# Nanobody variants against an NHL repeat protein

The target is an NHL repeat containing protein-like protein from Bdelloidea.

Target sequence: MPECRVTWTSRITQLAYPYGFTFDSSSNSLLIANAQTNNIVRWVLGASNWTLVIGSPTGSSGNTSTLLSHPIGITLDPMGNIYVADSQNHRIQFFFAGQSNGTTIAGVTGSPGTSQSQLNTPCWVIVDNQLNLYISDFSNNRVQFFSHS

Starting nanobody, numbered sequentially: QVQLVESGGGLVQAGGSLRLSCAVSGRTFNIIAIGWFRQAPGKEREFVAGILWVPGLTYVADSAKGRFTISRDNAKNSVYLQMDSLKPEDTALYYCAAKTKSGGDPILPASAYDYWGQGTQVTVSS

A model of the two together, with the target as the first chain:
């Protein structure tokens, strides 16, 4: 996997292998997926520090509803809900805006595979204006699509 | 406890359409997903389509993509399966099921669903 390191002028703002980010216009901020520290942080533009939003404050990985493992892709829907490609858990996690407790909406946690319900190392996730879900199912060489109702 | 009642099955000519309904009642606040499954004689029960209640995502089996659409009416606690371009191989007993326990596969295997309806027969004549 390619590595990218972003270093800020302050030691408390250092990112750890940031892969994906998305802009949250409601708070003028970025949501950033830190793959190595297994968390999502928010950086309000102009702030001197980021804040933890989802995942471990200590960088521990996990497969529970509050933990992540090597998150890469992140996106928002128009209501501010957060979608995370939780790559090493082979799942897409959904979080209501403001909540750190998530729900698996695609993939089978910890069980990579090629079936219609499984994912393998999903890298990216997009939500369109109709709330349809598109997933880069990276190690299966496919894009999965789920329509919204 | 959750109760599921299917309706709308019947006999239809190939190429025709049917709309199945699943009325959901009881302790509905715990519902994670509603799925439609079918079982033809001599075959295992198979997933047809499902809806993950939050955030409202729908899932359709490959055999039904482009032909079947799942939808919901939150006010009536009902889930619908619109079946178009029906084929004789769609003939089966169709079940509505509810998943109320988190974890595992969010939608696909029948073992993930803990409440089941009695089924409604769909018969497609050639």
């Amino acid at each position: 996997m390619p590595e990218c390191r972003v270093t800020w002028t302050s030691r408390i703002t250092q990112l750890a292998y940031p892969y994906g980010f998305t802009f949250d216009s409601s708070s003028n901020s970025l949501l950033i997926a830190n793959a190595q520290t297994n968390n999502i942080v928010r950086w309000v533009l102009g702030a001197s520090n980021w804040t933890l939003v989802i995942g471990s404050p200590t960088g521990s990985s996990g497969n529970t509803s509050t933990l992540l493992s090597h998150p890469i892709g992140i996106t928002l829907d128009p209501m501010g809900n957060i979608y995370v490609a939780d790559s090493q858990n082979h799942r897409i996690q959904f979080f209501f805006a403001g909540q750190s407790n998530g729900t698996t909406i695609a993939g089978v946690t910890g069980s990579p595979g090629t079936s219609q319900s499984q994912l393998n190392t999903p890298c990216w996730v997009i939500v369109d204006n109709q709330l349809n879900l598109y997933i880069s199912d990276f190690s299966n060489n496919r894009v999965q699509f789920f329509s919204h109702s | 406890q959750v109760q599921l009642v299917e309706s709308g099955g019947g006999l239809v000519q190939a190429g025709g359409s049917l709309r199945l309904s699943c009325a959901v009642s009881g302790r509905t606040f715990n519902i994670i997903a509603i799925g439609w499954f079918r079982q033809a004689p001599g075959k295992e029960r198979e997933f047809v389509a499902g809806i993950l209640w939050v955030p409202g995502l729908t899932y359709v089996a490959d055999s039904a993509k482009g032909r079947f659409t799942i939808s919901r009416d939150n006010a009536k606690n009902s889930v619908y399966l619109q079946m178009d371009s029906l084929k004789p191989e769609d003939t089966a007993l169709y079940y509505c099921a509810a998943k109320t326990k988190s974890g595992g596969d969010p939608i696909l295997p029948a073992s993930a669903y803990d409440y089941w309806g009695q089924g409604t027969q769909v018969t497609v004549s050639s």

All structures and binding effects described here are computed predictions rather than measurements.

## 1. Binder positions 58 and 105

In this model, glutamine in place of Thr58 and tyrosine in place of Asp105 appear to weaken binding. The variant has no reliable placement, so its contacts are unknown. In the retained parent sequence, Thr58 (CDR2) hydrogen-bonds to target Ser147 and Asp105 (CDR3) to target Ser117, bonds that longer side chains may miss.

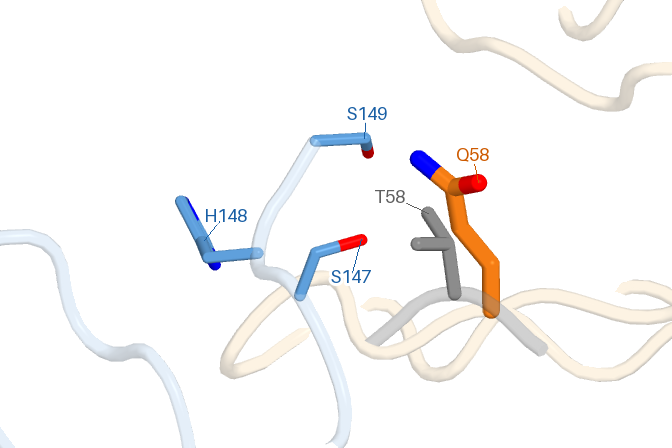
Glutamine in place of Thr58 near target Ser147, His148 and Ser149, with the old side chain gray, the new orange and target residues blue. Throughout, dashed lines are the polar contacts of just the one model drawn; the description keeps to bonds found in a majority of the models.

## 2. Binder positions 106 and 108

Swapping in threonine for Pro106 and asparagine for Leu108 is predicted to give a weaker binder. Pro106 only grazes the target, while Leu108 rests against target Gln116 and Ser117. Lost CDR3 rigidity or nonpolar contact could be responsible, but the variant's position is uncertain.

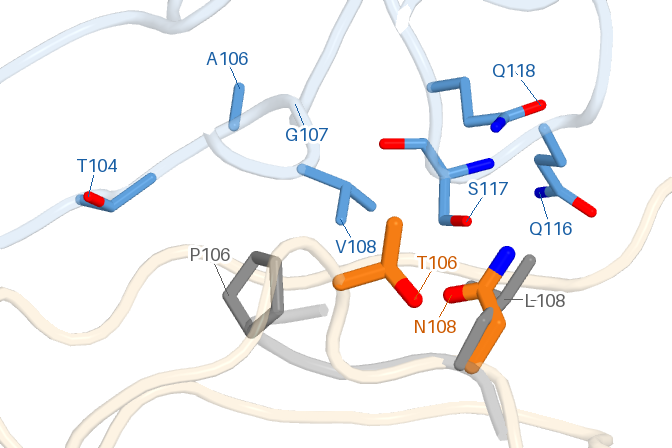
Thr106 and Asn108 overlaid on the parent pose, near target Ala106, Gln116 and Ser117.

## 3. Binder positions 55 and 59

With threonine in place of Pro55 and methionine in place of Tyr59, predicted recognition is poorer. No dependable complex emerges. Pro55 lies against target Phe94 and Ile105, while Tyr59 contacts target Phe146 and hydrogen-bonds to the Ile105 backbone, a bond methionine cannot donate.

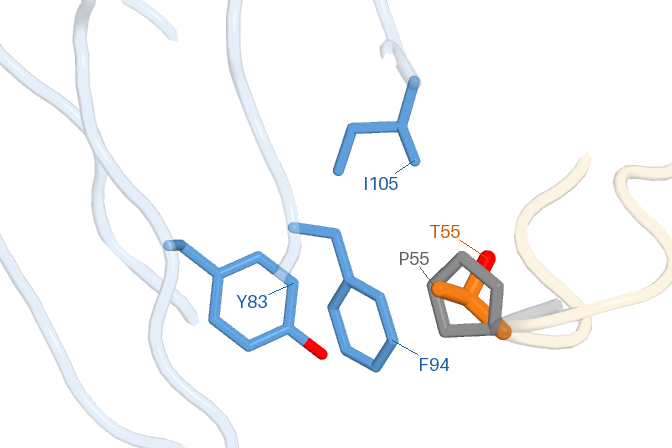
Threonine in place of Pro55, near target Tyr83, Phe94 and Ile105.

## 4. Binder positions 56 and 108

Asparagine in place of Gly56 and valine in place of Leu108 appear to reduce modelled binding. Gly56 pairs backbone to backbone with target Ser149, where a side chain might interfere, and valine has less reach than leucine. Both explanations are tentative because the docking is unresolved.

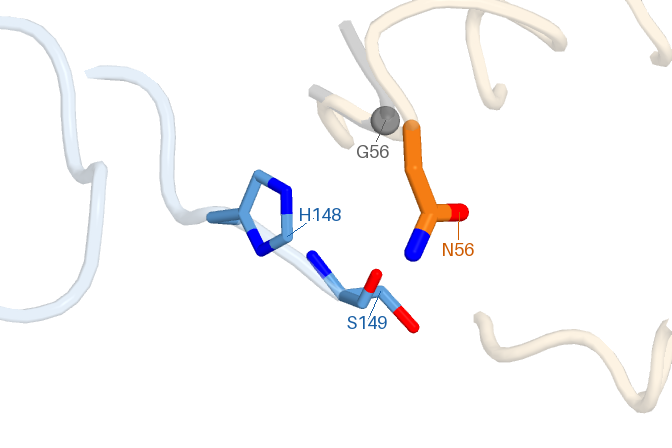
Asn56 overlaid on the parent pose, near target His148 and Ser149.

## 5. Binder positions 56 and 59

Introducing aspartate in place of Gly56 and isoleucine in place of Tyr59 is expected to yield a weaker binder, without a trustworthy pose. The glycine may again be needed for its flexibility, although removing the ring and hydroxyl of Tyr59 could equally explain the loss.

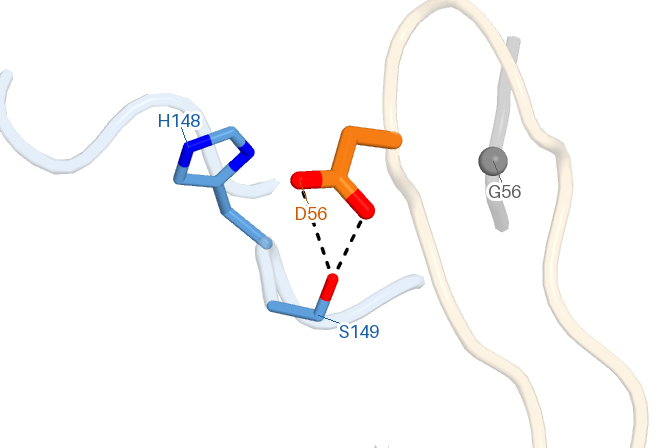
Aspartate in place of Gly56, near target His148 and Ser149.

## 6. Binder positions 57 and 59

With isoleucine in place of Leu57 and threonine in place of Tyr59, computed recognition declines. Leu57 sits against the nonpolar target residues Ile105, Leu133 and Phe146. Different branching could spoil that fit, and threonine is probably too short to replace tyrosine, but the model cannot place the variant. The starting design remains the parent sequence.

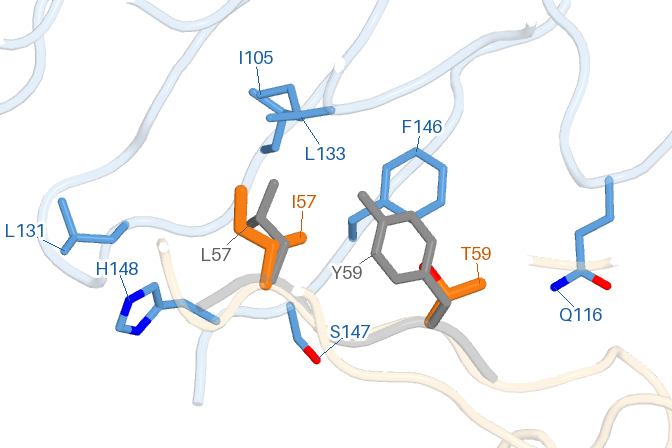
Ile57 and Thr59 overlaid on the parent pose, near target Ile105, Leu133 and Phe146.

## 7. Binder positions 55 and 57

In this model, arginine in place of Pro55 and tyrosine in place of Leu57 appear to improve binding greatly. Arg55 keeps proline's contacts and adds a hydrogen bond to target Tyr83. Tyr57 keeps leucine's contacts, reaches target His148 and hydrogen-bonds to the target Leu131 backbone. Its ring plausibly covers the nonpolar patch while its hydroxyl finds a polar partner, though neither edit is tested alone. This variant becomes the parent sequence.

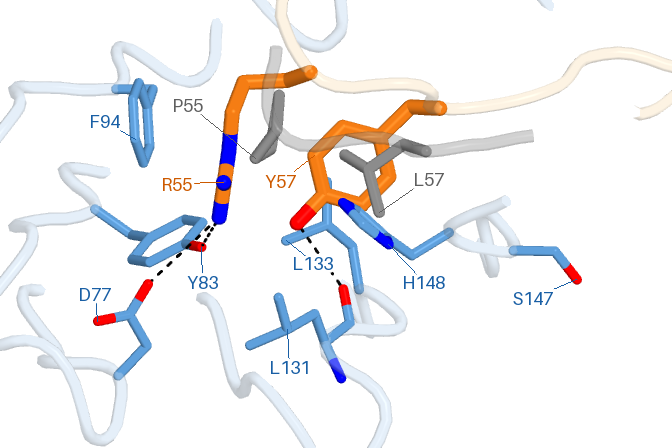
Tyrosine in place of Leu57 and arginine in place of Pro55, near target Tyr83, Phe94, Leu131, Leu133 and His148.

## 8. Binder positions 59 and 105

Swapping in tryptophan for Tyr59 and tyrosine for Asp105 is predicted to give a much weaker binder, with no settled orientation. Both parent residues contact target Ser117, so larger rings may crowd that region. Tryptophan also lacks the hydroxyl suited to bonding with the target Ile105 backbone.

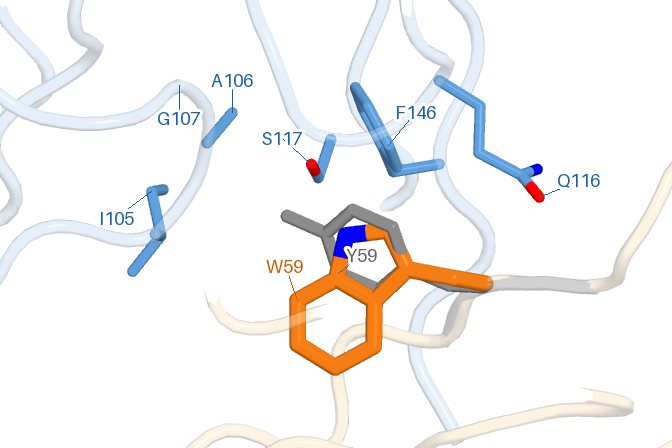
Trp59 overlaid on the parent pose, near target Ile105, Ser117 and Phe146.

## 9. Binder positions 54 and 55

With methionine in place of Val54 and leucine in place of Arg55, predicted recognition is poorer. Neither residue at 54 touches the target consistently. Leu55 gives up target Tyr83 and Ile105 for Phe96 and Thr103, while binder Tyr57 takes over bonding to Tyr83. Binder Tyr59 and Leu108 also lose contacts. These mixed changes do not clearly explain the decline.

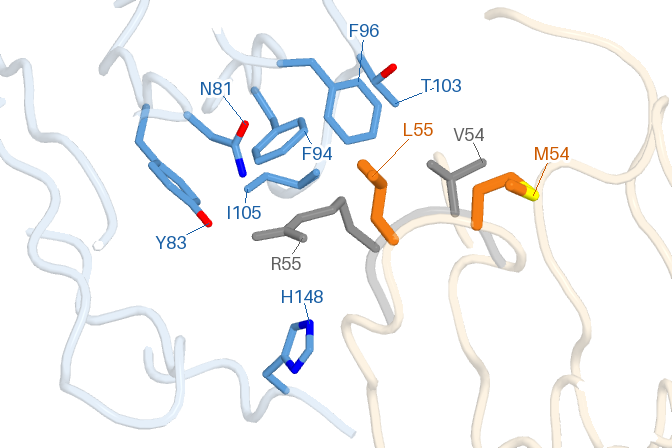
Leucine in place of Arg55 and methionine in place of Val54, near target Tyr83, Phe94, Phe96 and Thr103.

## 10. Binder positions 55 and 58

Proline in place of Arg55 and serine in place of Thr58 appear to lower modelled affinity. Proline cannot hydrogen-bond to target Tyr83, although binder Tyr57 again does so. Ser58 preserves backbone pairing with target Ser147, but its side-chain bond shifts from that residue to Ser149. Either edit could be responsible, and the parent sequence stands.

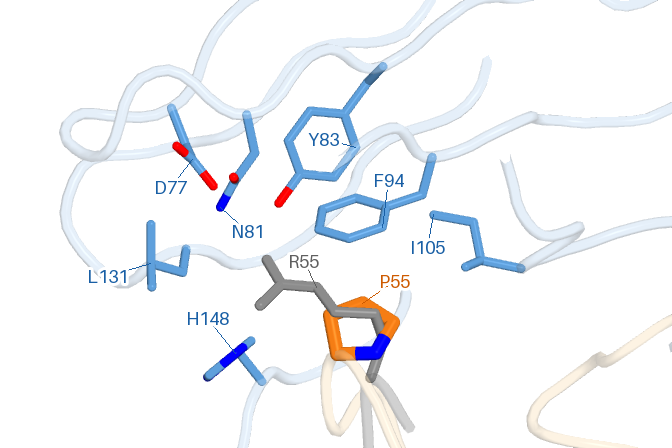
Proline in place of Arg55, near target Tyr83, Phe94 and Ile105.

## 11. Binder positions 51 and 57

Introducing valine in place of Ile51 and lysine in place of Tyr57 is expected to weaken binding sharply, and no credible complex results. Ile51 merely brushes target Ser149. The likelier cause is lysine, which would bring a charge to the nonpolar patch that Tyr57 covers.

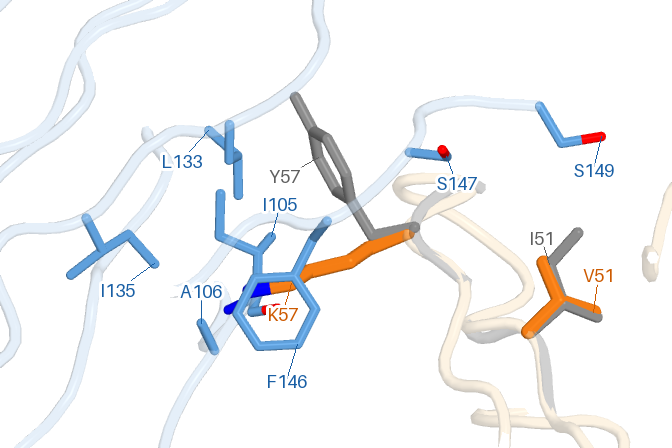
Lys57 and Val51 overlaid on the parent pose, near target Ile105, Leu133, Phe146 and Ser149.

## 12. Binder positions 59 and 105

With methionine in place of Tyr59 and leucine in place of Asp105, computed recognition is far poorer. The binding geometry is undetermined, but neither new side chain can reproduce the parent's hydrogen bonds to the target's Ile105 backbone and Ser117.

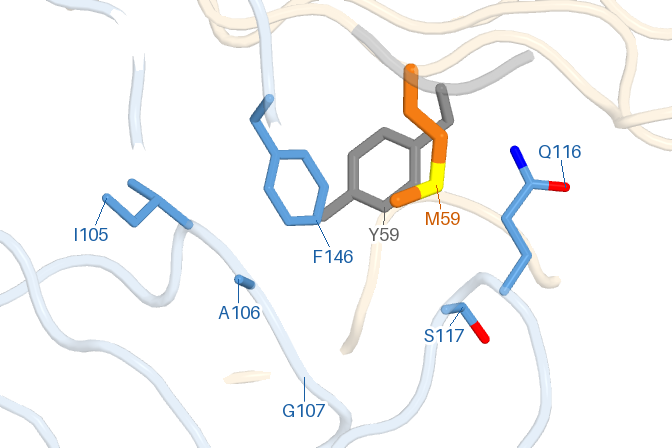
Methionine in place of Tyr59, near target Ile105, Ser117 and Phe146.

## 13. Binder positions 55 and 107

In this model, isoleucine in place of Arg55 and arginine in place of Ile107 appear to strengthen binding. Ile107 in CDR3 has no consistent partner, whereas Arg107 lies along target Gln116, Ser117 and Phe146 and hydrogen-bonds to Gln144 and the Gln116 backbone. Binder Val60 loses its own bond to Gln116. Ile55 meets target Phe94, Phe96 and Thr103, leaving Tyr83 to binder Tyr57.

Leu55 makes the same contacts in the less favorable variant 9, which suggests, without proving, that the long, polar Arg107 supplies the gain. Both edits enter the parent sequence.

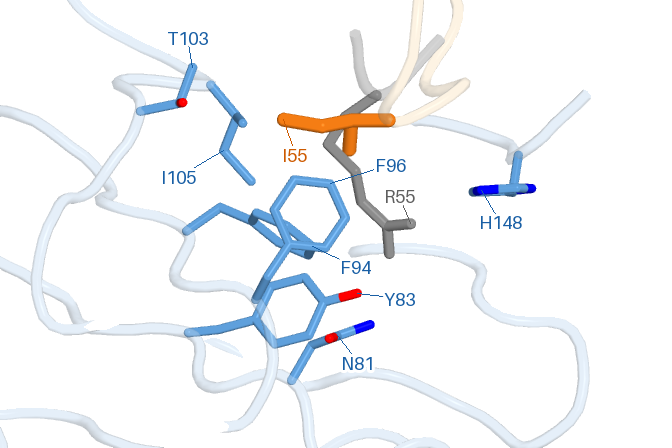
Isoleucine in place of Arg55, near target Phe94, Phe96 and Thr103.

## 14. Binder positions 58 and 104

Swapping in valine for Thr58 and leucine for Gly104 is predicted to give a much weaker binder. Valine keeps the backbone pairing with target Ser147 but, lacking a hydroxyl, loses the side-chain hydrogen bonds. Gly104 skims target Thr104, whereas leucine finds no lasting contact and may distort CDR3, since binder Asp105 also leaves target Ala106.

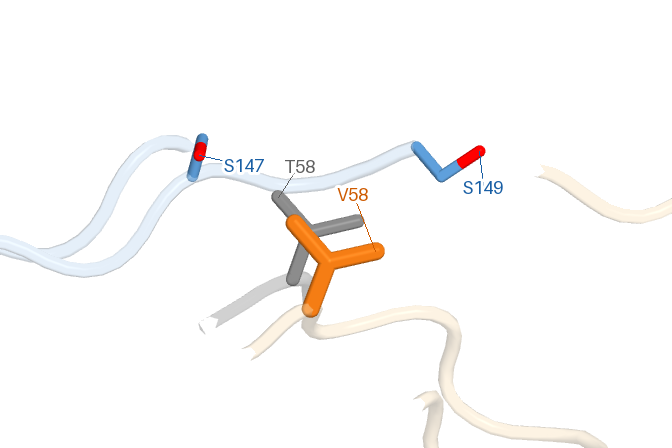
Valine in place of Thr58, near target Ser147 and Ser149.

## 15. Binder positions 52 and 104

With tyrosine in place of Leu52 and leucine in place of Gly104, predicted recognition falls steeply. Leu52 in CDR2 touches target Ile105, where a ring may not fit, and the glycine is again lost. Without a reliable pose, the contacts cannot distinguish these causes. The parent sequence is kept.

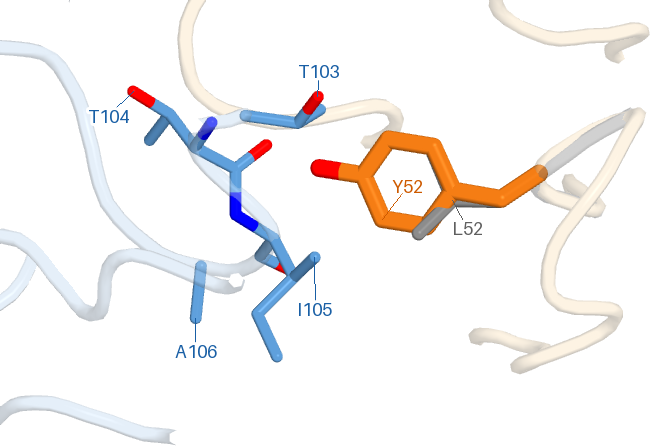
Tyr52 overlaid on the parent pose, near target Thr104, Ile105 and Ala106.

## Final design and target preferences

Variant 13 is the best overall, differing from the start by Ile55, Tyr57 and Arg107. It is predicted to bind far better, with moderate confidence in the modelled interface.

Final sequence: QVQLVESGGGLVQAGGSLRLSCAVSGRTFNIIAIGWFRQAPGKEREFVAGILWVIGYTYVADSAKGRFTISRDNAKNSVYLQMDSLKPEDTALYYCAAKTKSGGDPRLPASAYDYWGQGTQVTVSS

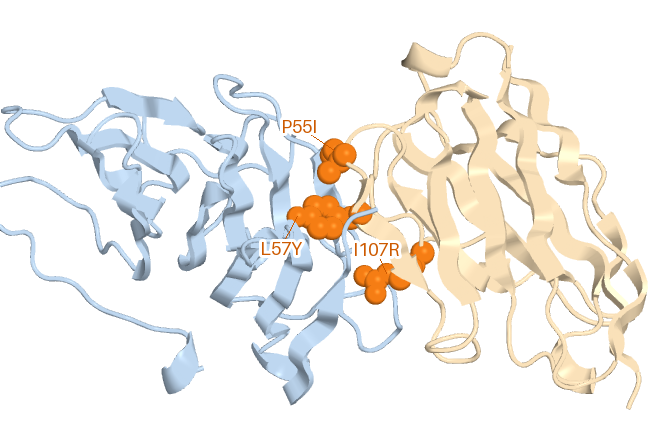
The final complex, with the target pale blue, the binder pale orange and side chains that differ from the start as orange spheres.

Because the edits come in pairs, preferences at single positions are inferences. The predictions favor a CDR2 that covers the target's nonpolar strand residues, with leucine at 52 against Ile105 and isoleucine at 55 against Phe94 and Phe96, although arginine is also accommodated at 55. Tyrosines at 57 and 59 offer rings to target Leu133 and Phe146, and hydroxyls to nearby polar groups. Gly56 and Thr58 pair with the backbone of target Ser149 and Ser147, reinforced by the threonine hydroxyl.

In CDR3, the predictions favor a small polar aspartate at 105 and an arginine at 107 that reaches target Gln116 and Gln144. They argue against lysine at 57, a ring at 52, bulky residues at 105, and replacing Gly56, Thr58, Tyr59 or Gly104.